A minibinder against an ASPIC/UnbV domain-containing protein

We began with a minibinder of 75 residues and three helices, which laid its second helix against the target, an ASPIC/UnbV domain-containing protein. Every structure and binding change here was computed, and none was measured.

The target sequence: MNLSFSEELNGKPQYFIRKIWRSLSLKIQHNDFDTFESAHRLRFNTGFSKPENGTDALSAKIHTIRRFRTHASGTIASRQWKKGMAIHLSINPGTSDYFRFAPLICCTALQQVEITWPTGSEIGLPEIRIDQRRLTPQEIDLLAINDGFDTTAAFLNYFNLNFKGVLIHWTNFSY

The starting binder: MTREEAFEKEKREMRKEFSKVVRKLARKNDKNPLGQLTDSQLDFVIQRAFRRALREARRSGKPLTLEGFLALMFQ

Co-folded model of the target and the binder:
Amino acid sequence: MNLSFSEELNGKPQYFIRKIWRSLSLKIQHNDFDTFESAHRLRFNTGFSKPENGTDALSAKIHTIRRFRTHASGTIASRQWKKGMAIHLSINPGTSDYFRFAPLICCTALQQVEITWPTGSEIGLPEIRIDQRRLTPQEIDLLAINDGFDTTAAFLNYFNLNFKGVLIHWTNFSY
Amino acid sequence: MTREEAFEKEKREMRKEFSKVVRKLARKNDKNPLGQLTDSQLDFVIQRAFRRALREARRSGKPLTLEGFLALMFQ
């Protein structure tokens, strides 16, 4: 099943392709990275985007958070993500620039995500539950980094509304 | 330095000063919910509150003060 990523959020580069590659096994990284980057360079005249100061500080993106799948009508689709499904990691979905940037990997786990923001003018963080368990403050910081955000602030500025959906895993980690 | 640049610098310095005081007070008393946040989370909450308070000060014509900001953060 297709899993698409944007390379920028709110006009700021996130480097998700490289962060996702860092989450893959060392064997896959060693054997396959150059092939996929070369294909990207041939197609788009550039390699995978990277920070000006190099890639050494990039953390791994080991999962993603998605709303439940919907039809074009806005109703919830009958086919949802399931453990064991193949994941097609891609950019530019639904266009002629569609590109799969990594080998097929497997959905290893699914977890339910719920984000609830304080009502009114209250000052504070949202409550984040994974599989109905409230995350600790430390787990919220970990969730942000594991989802490929450089800071908790960037993560919370992106997920800035009440949210229900799924955490899609492709490593052996889960919350 | 232009007046616009000086004003933006003054806002950044005010935010830094207010943040420093909020962090000290939040860590001083473990009954305070803000004291339980990580540093990154506290920075997020402070920055969001500061932007909101600054917009309200502009709309109302009243200056944003440290005392008013602390009242907002610790209510």
């Amino acid at each position: 099943m297709n899993l698409s990523f944007s390379e920028e959020l709110n006009g700021k580069p996130q480097y998700f392709i490289r962060k996702i590659w860092r989450s893959l096994s060392l064997k896959i990284q060693h054997n396959d990275f150059d092939t996929f980057e070369s294909a990207h360079r041939l197609r788009f005249n550039t390699g995978f985007s990277k920070p000006e100061n190099g890639t050494d500080a990039l953390s791994a993106k080991i999962h993603t958070i998605r709303r439940f799948r919907t039809h074009a009508s806005g109703t919830i689709a009958s086919r949802q993500w399931k453990k064991g499904m193949a994941i097609h990691l891609s950019i530019n979905p639904g266009t002629s620039d569609y590109f799969r940037f990594a080998p097929l990997i497997c959905c290893t786990a699914l977890q339910q995500v719920e984000i609830t923001w304080p009502t009114g003018s209250e000052i504070g963080l949202p409550e984040i539950r994974i599989d109905q368990r409230r995350l600790t403050p430390q787990e919220i910081d970990l969730l942000a980094i594991n989802d490929g955000f450089d800071t908790t602030a960037a993560f919370l500025n992106y997920f800035n509304l009440n949210f229900k959906g799924v955490l899609i895993h492709w490593t052996n980690f889960s919350y | 330095m232009t007046r616009e640049e000086a004003f933006e610098k003054e806002k950044r310095e005010m935010r830094k000063e207010f943040s420093k005081v909020v962090r000290k007070l939040a860590r001083k008393n473990d009954k305070n919910p803000l004291g339980q946040l990580t540093d990154s989370q506290l920075d997020f909450v402070i920055q969001r509150a500061f932007r909101r308070a600054l917009r309200e000060a502009r709309r109302s014509g009243k200056p944003l003060t440290l005392e008013g900001f602390l009242a907002l953060m610790f209510q």

Along that helix, binder Q41 touched target L125, P137 and D141, and binder F44 lay against target W117, A153, L156 and N157. Binder V45 met target G124 and L125, while binder R48 and R52 reached target W117 and S121, respectively. The binder's preceding loop contributed L37 and T38, and its third helix rested L72 and M73 on target I123. Each new design was compared with the parent sequence, meaning the best one so far.

The first design carried S40G, in the second helix, where the serine had only grazed target T152 and A153. The predicted verdict on binding was favorable, and S40G was kept. Glycine made no lasting contact, so the contacts did not explain the gain, though removing the side chain may have eased the helix's approach.

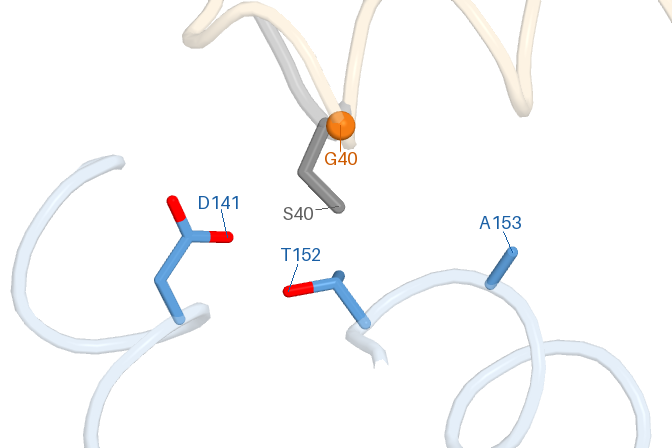
S40G near target D141, T152 and A153, with the old side chain in gray, the new residue in orange and the target's residues in blue. These views use one predicted model apiece and draw its polar contacts as dashes; the description keeps to bonds found in a majority of the models.

Next came A49L and R52Q, in the same helix. The alanine had brushed target I123, and the arginine had hydrogen-bonded to the backbone of target S121. The computed consequence was that binding worsened, and both were dropped. This variant could not be placed reliably on the target. Leucine's bulk or the loss of the arginine might have been responsible.

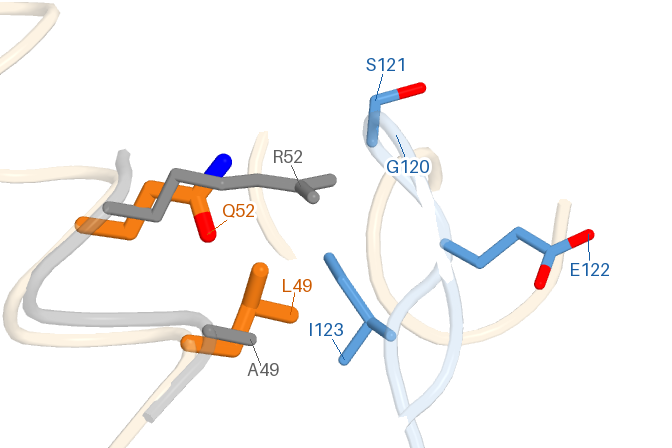
R52Q and A49L with target G120, S121, E122 and I123.

R48Q changed a second-helix arginine that had leaned on target W117. Predicted binding was better than that of the parent sequence, and the substitution stayed. The glutamine hydrogen-bonded to the backbone of target E122 and G124 and lay against target I123. Binder Q47 and R51 gained hydrogen bonds to target N157, and binder R55 formed a salt bridge with target E122, although binder L37 and V45 lost touch with target L125 and G124, respectively. The shorter, neutral amide probably suited the exposed backbone of this target loop.

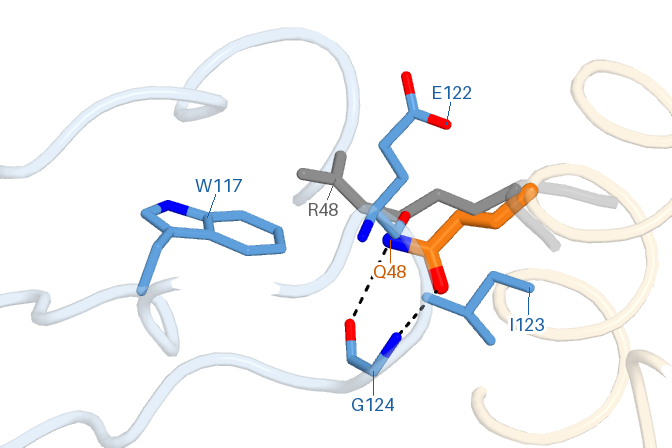
R48Q with target W117, E122, I123 and G124.

F44M and A49V came together, again in the second helix. The phenylalanine had contacted target W117, L125, A153, L156 and N157, while the alanine had scarcely reached target I123. All told, the variant was predicted to bind more strongly, and both were kept. Methionine retained those partners except target W117, and valine settled against target I123. Binder T38 shifted its packing from target D141 to Q138, binder R52 met target E122, and binder Q41 lost its hydrogen bonds to the target. A better hydrophobic fit seemed likely, but neither substitution could be credited alone.

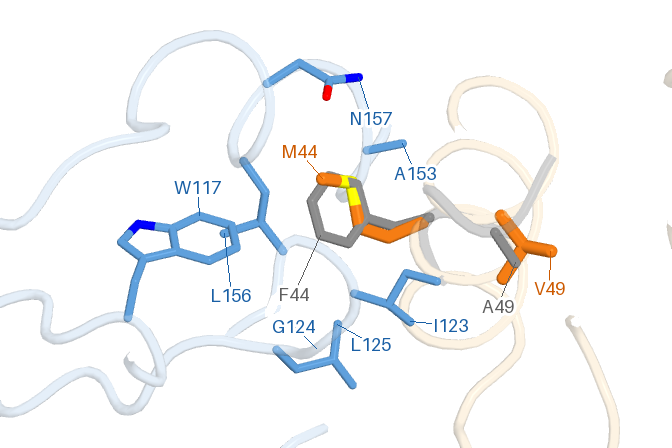
F44M and A49V with target W117, I123, G124, L125, A153, L156 and N157.

Another design combined Q41E, Q48L and R55L along that helix. Binder Q41 had touched target L125 and P137, binder Q48 had engaged target I123 and the G124 backbone, and binder R55 had paired with target E122. The computed verdict was strongly unfavorable, and the parent sequence stood. No trustworthy arrangement emerged. Leucines could supply neither the hydrogen bond nor the salt bridge, and glutamate brought charge to a hydrophobic patch, so any of the three may have hurt.

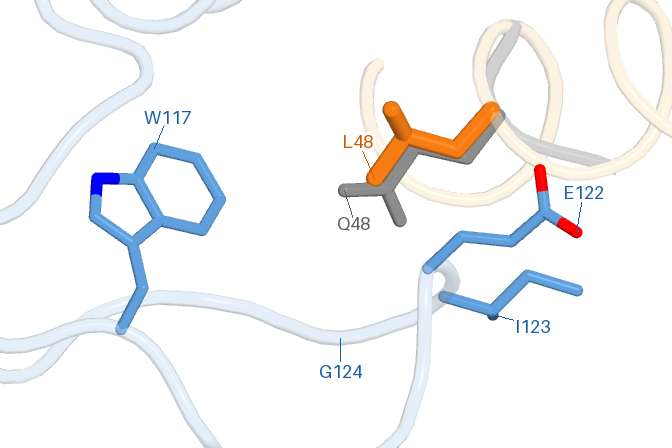
Q48L, with the variant laid onto the earlier design's pose, beside target W117, E122, I123 and G124.

Q41L then replaced the glutamine lying against target L125 and P137. Modelled binding improved, and the leucine was carried forward. It kept both partners, and binder L37 regained its contact with target L125. With the glutamine no longer hydrogen-bonding to the target, a nonpolar side chain was presumably the better match for these nonpolar neighbors.

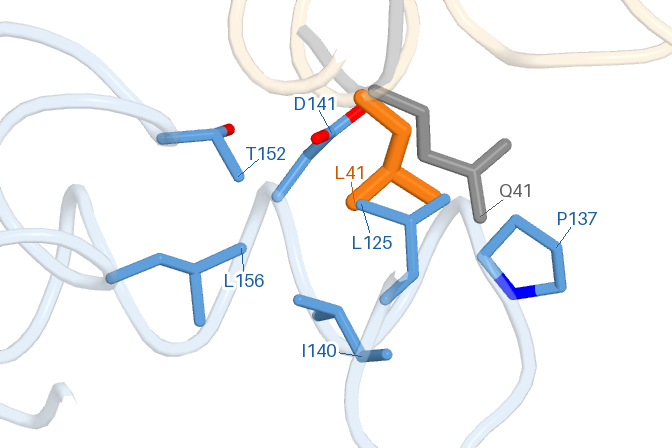
Q41L with target L125, P137, I140, D141, T152 and L156.

Q48V exchanged the glutamine that had touched target I123 and hydrogen-bonded to the backbone of target G124. Expected binding was far worse than that of the parent sequence, so glutamine stayed. The complex was too uncertain to read contacts from. Valine's short, branched side chain could not make that hydrogen bond, which suggested that this position needed reach and a polar tip.

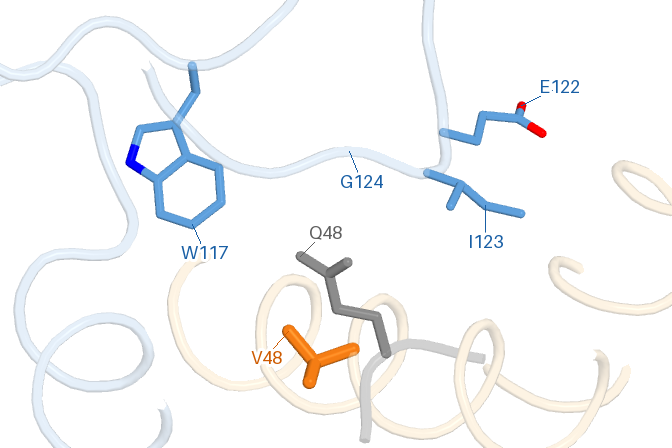
Q48V with target W117, E122, I123 and G124.

L37Y and M44L followed. The loop leucine had rested on target L125, and the second-helix methionine on target L125, A153, L156 and N157. Overall, the variant was predicted to bind more weakly, and neither was kept. Tyrosine still touched target L125, while the new leucine gained target W117 and lost target N157. Methionine's flexibility may have fitted better, or tyrosine may have been too large or polar; the pair left this unresolved.

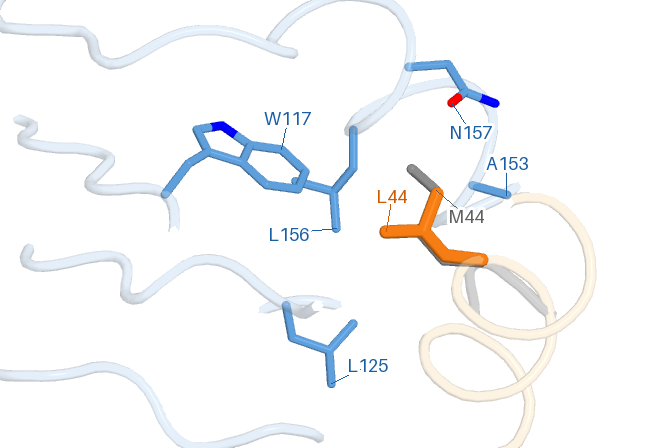
M44L with target W117, L125, A153, L156 and N157.

The next design joined L25I in the first helix, D30P in the following loop and D43E in the second helix. Only binder D43 had reached the target, glancing off its A153. The predicted verdict was favorable, and all three were adopted. Glutamate touched target A153 just as lightly and the others stayed clear, so the contacts offered no explanation. Proline may have stiffened the loop, but it was never tested alone.

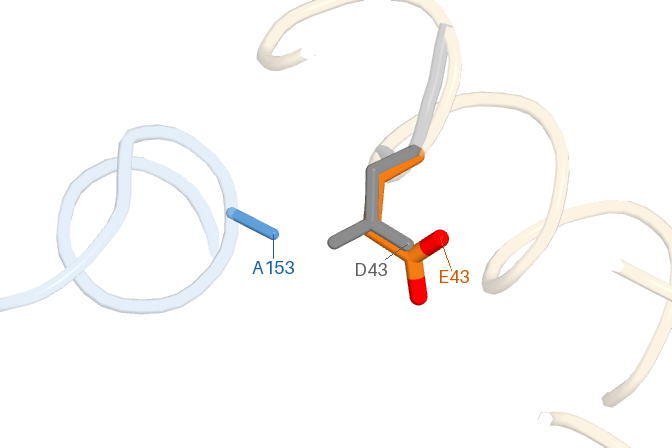
D43E beside target A153.

A6K altered a first-helix alanine with no stable target contact. Computed binding held about level, and the parent sequence was retained. The lysine found no partner either, probably because it sat too far from the interface.

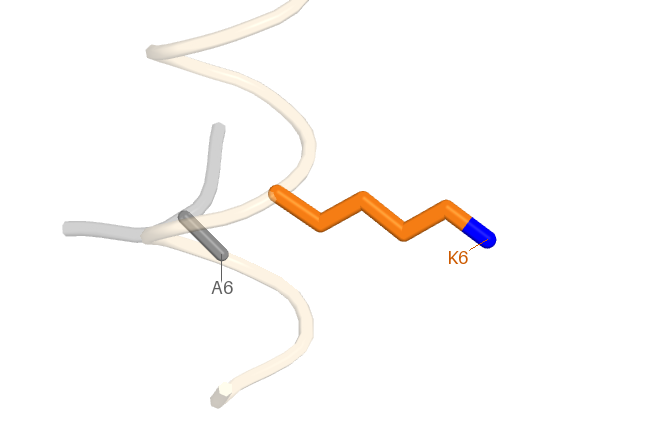
A6K, with no target residue close enough to draw.

E4Q removed a charge from the same helix, at a glutamate that had not engaged the target. Predicted binding was on par with that of the parent sequence, and the substitution was set aside. Glutamine also stayed out of contact, so this charge seemed to matter little.

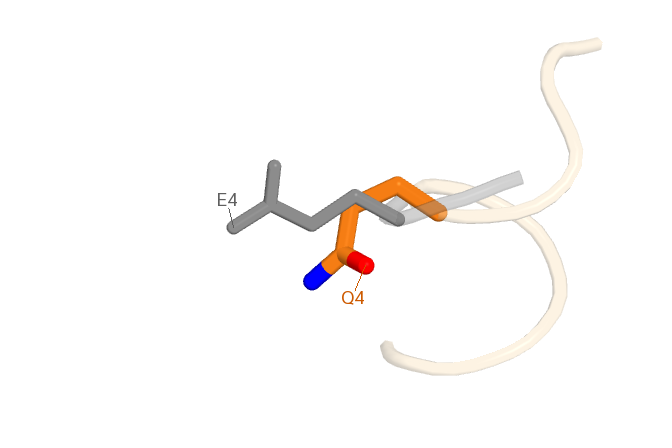
E4Q, with no target residue in drawing range.

N32S, in the loop, was paired with F74L, in the third helix. Neither original residue had held a contact with the target. On balance, the variant was expected to bind much as before, and it was not taken forward. The replacements stayed off the interface too, the likely reason for so little change.

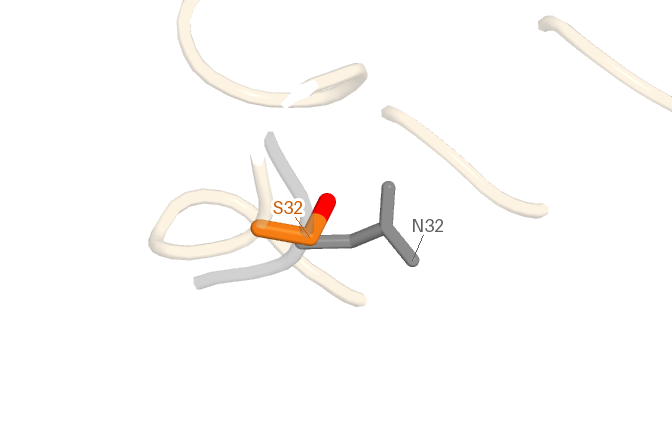
N32S, with no target residue near enough to show.

R27K swapped a first-helix arginine that lacked a regular partner on the target. The modelled verdict was neutral, and arginine remained. Lysine preserved the charge and added no contact, so presumably little was disturbed.

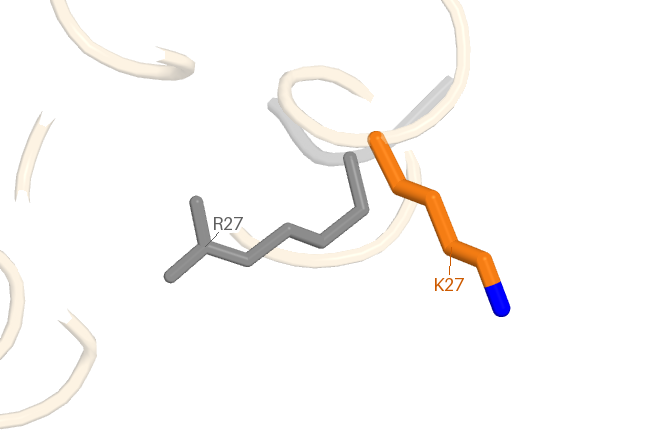
R27K, with the target too distant to draw.

L41E replaced the second-helix leucine nestled against target L125 and P137. Predicted binding worsened sharply, and leucine was retained. Glutamate touched the same residues, but binder L37 lost target L125. Putting a carboxylate against nonpolar surface was probably costly, and nearby target D141 may have repelled it. This fitted the predicted order at this position: leucine, then glutamine, with glutamate poorly tolerated in both designs that carried it.

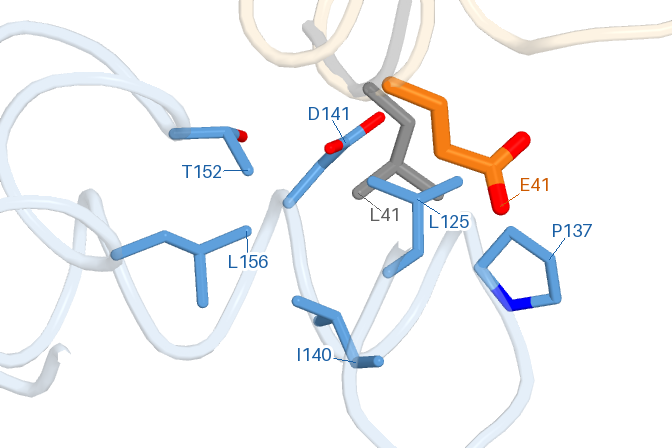
L41E with target L125, P137, I140, D141, T152 and L156.

R15Y, in the first helix, came with K31G, in the loop. Neither old side chain had maintained contact with the target. Computed binding was better than that of the parent sequence, and both were kept. The new residues made no lasting contacts to explain this. An effect on the binder's own shape or charge was possible, from either substitution or both.

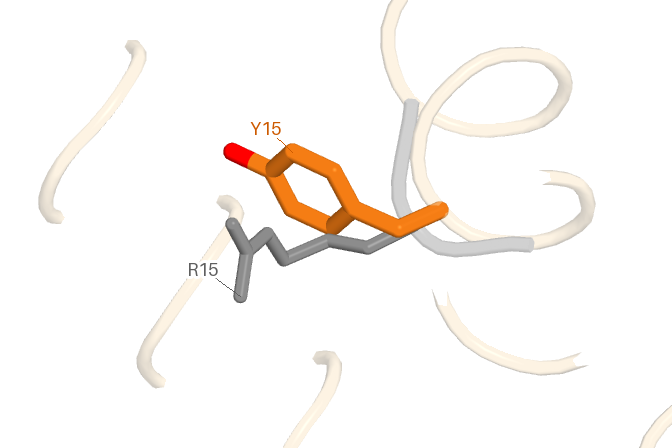
R15Y, with no target residue close enough to appear.

That design was the best overall, predicted to bind far better than the start, and its interface was modelled with confidence. It carried R15Y, L25I, D30P, K31G, S40G, Q41L, D43E, F44M, R48Q and A49V.

The final binder: MTREEAFEKEKREMYKEFSKVVRKIARKNPGNPLGQLTDGLLEMVIQQVFRRALREARRSGKPLTLEGFLALMFQ

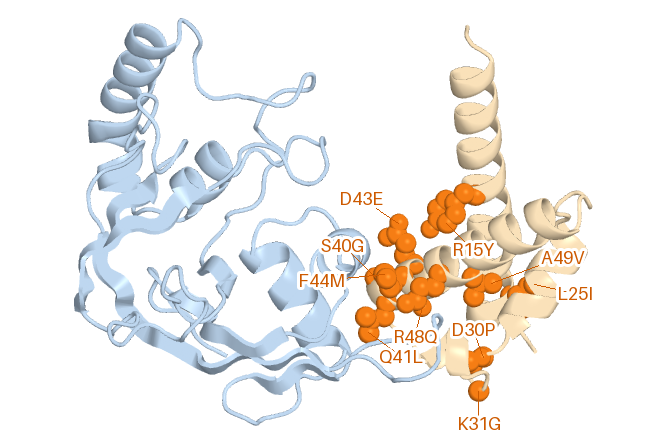
The whole final complex, with the target in pale blue, the binder in pale orange and side chains that differ from the start as orange spheres.

So what did this target want? The predictions favored a helix offering nonpolar side chains to its hydrophobic surface. That meant leucine at binder position 41 against target L125 and P137, supported by binder L37 and V45. Favored as a pair were methionine at 44, spanning target L125, A153, L156 and N157, and valine at 49, on target I123. Glycine was preferred to serine at 40.

Beside that packing, the predictions favored glutamine at binder position 48, hydrogen-bonded to the backbone of target G124. Other polar links, whose individual worth was untested, joined binder T38 to target D141, binder Q47 and R51 to target N157, and binder R55 to target E122. Substitutions away from the interface were often neutral, though some combinations helped. The predictions argued against the pairs A49L with R52Q and L37Y with M44L, and most clearly against a negative charge at 41 or an aliphatic side chain in place of the glutamine at 48.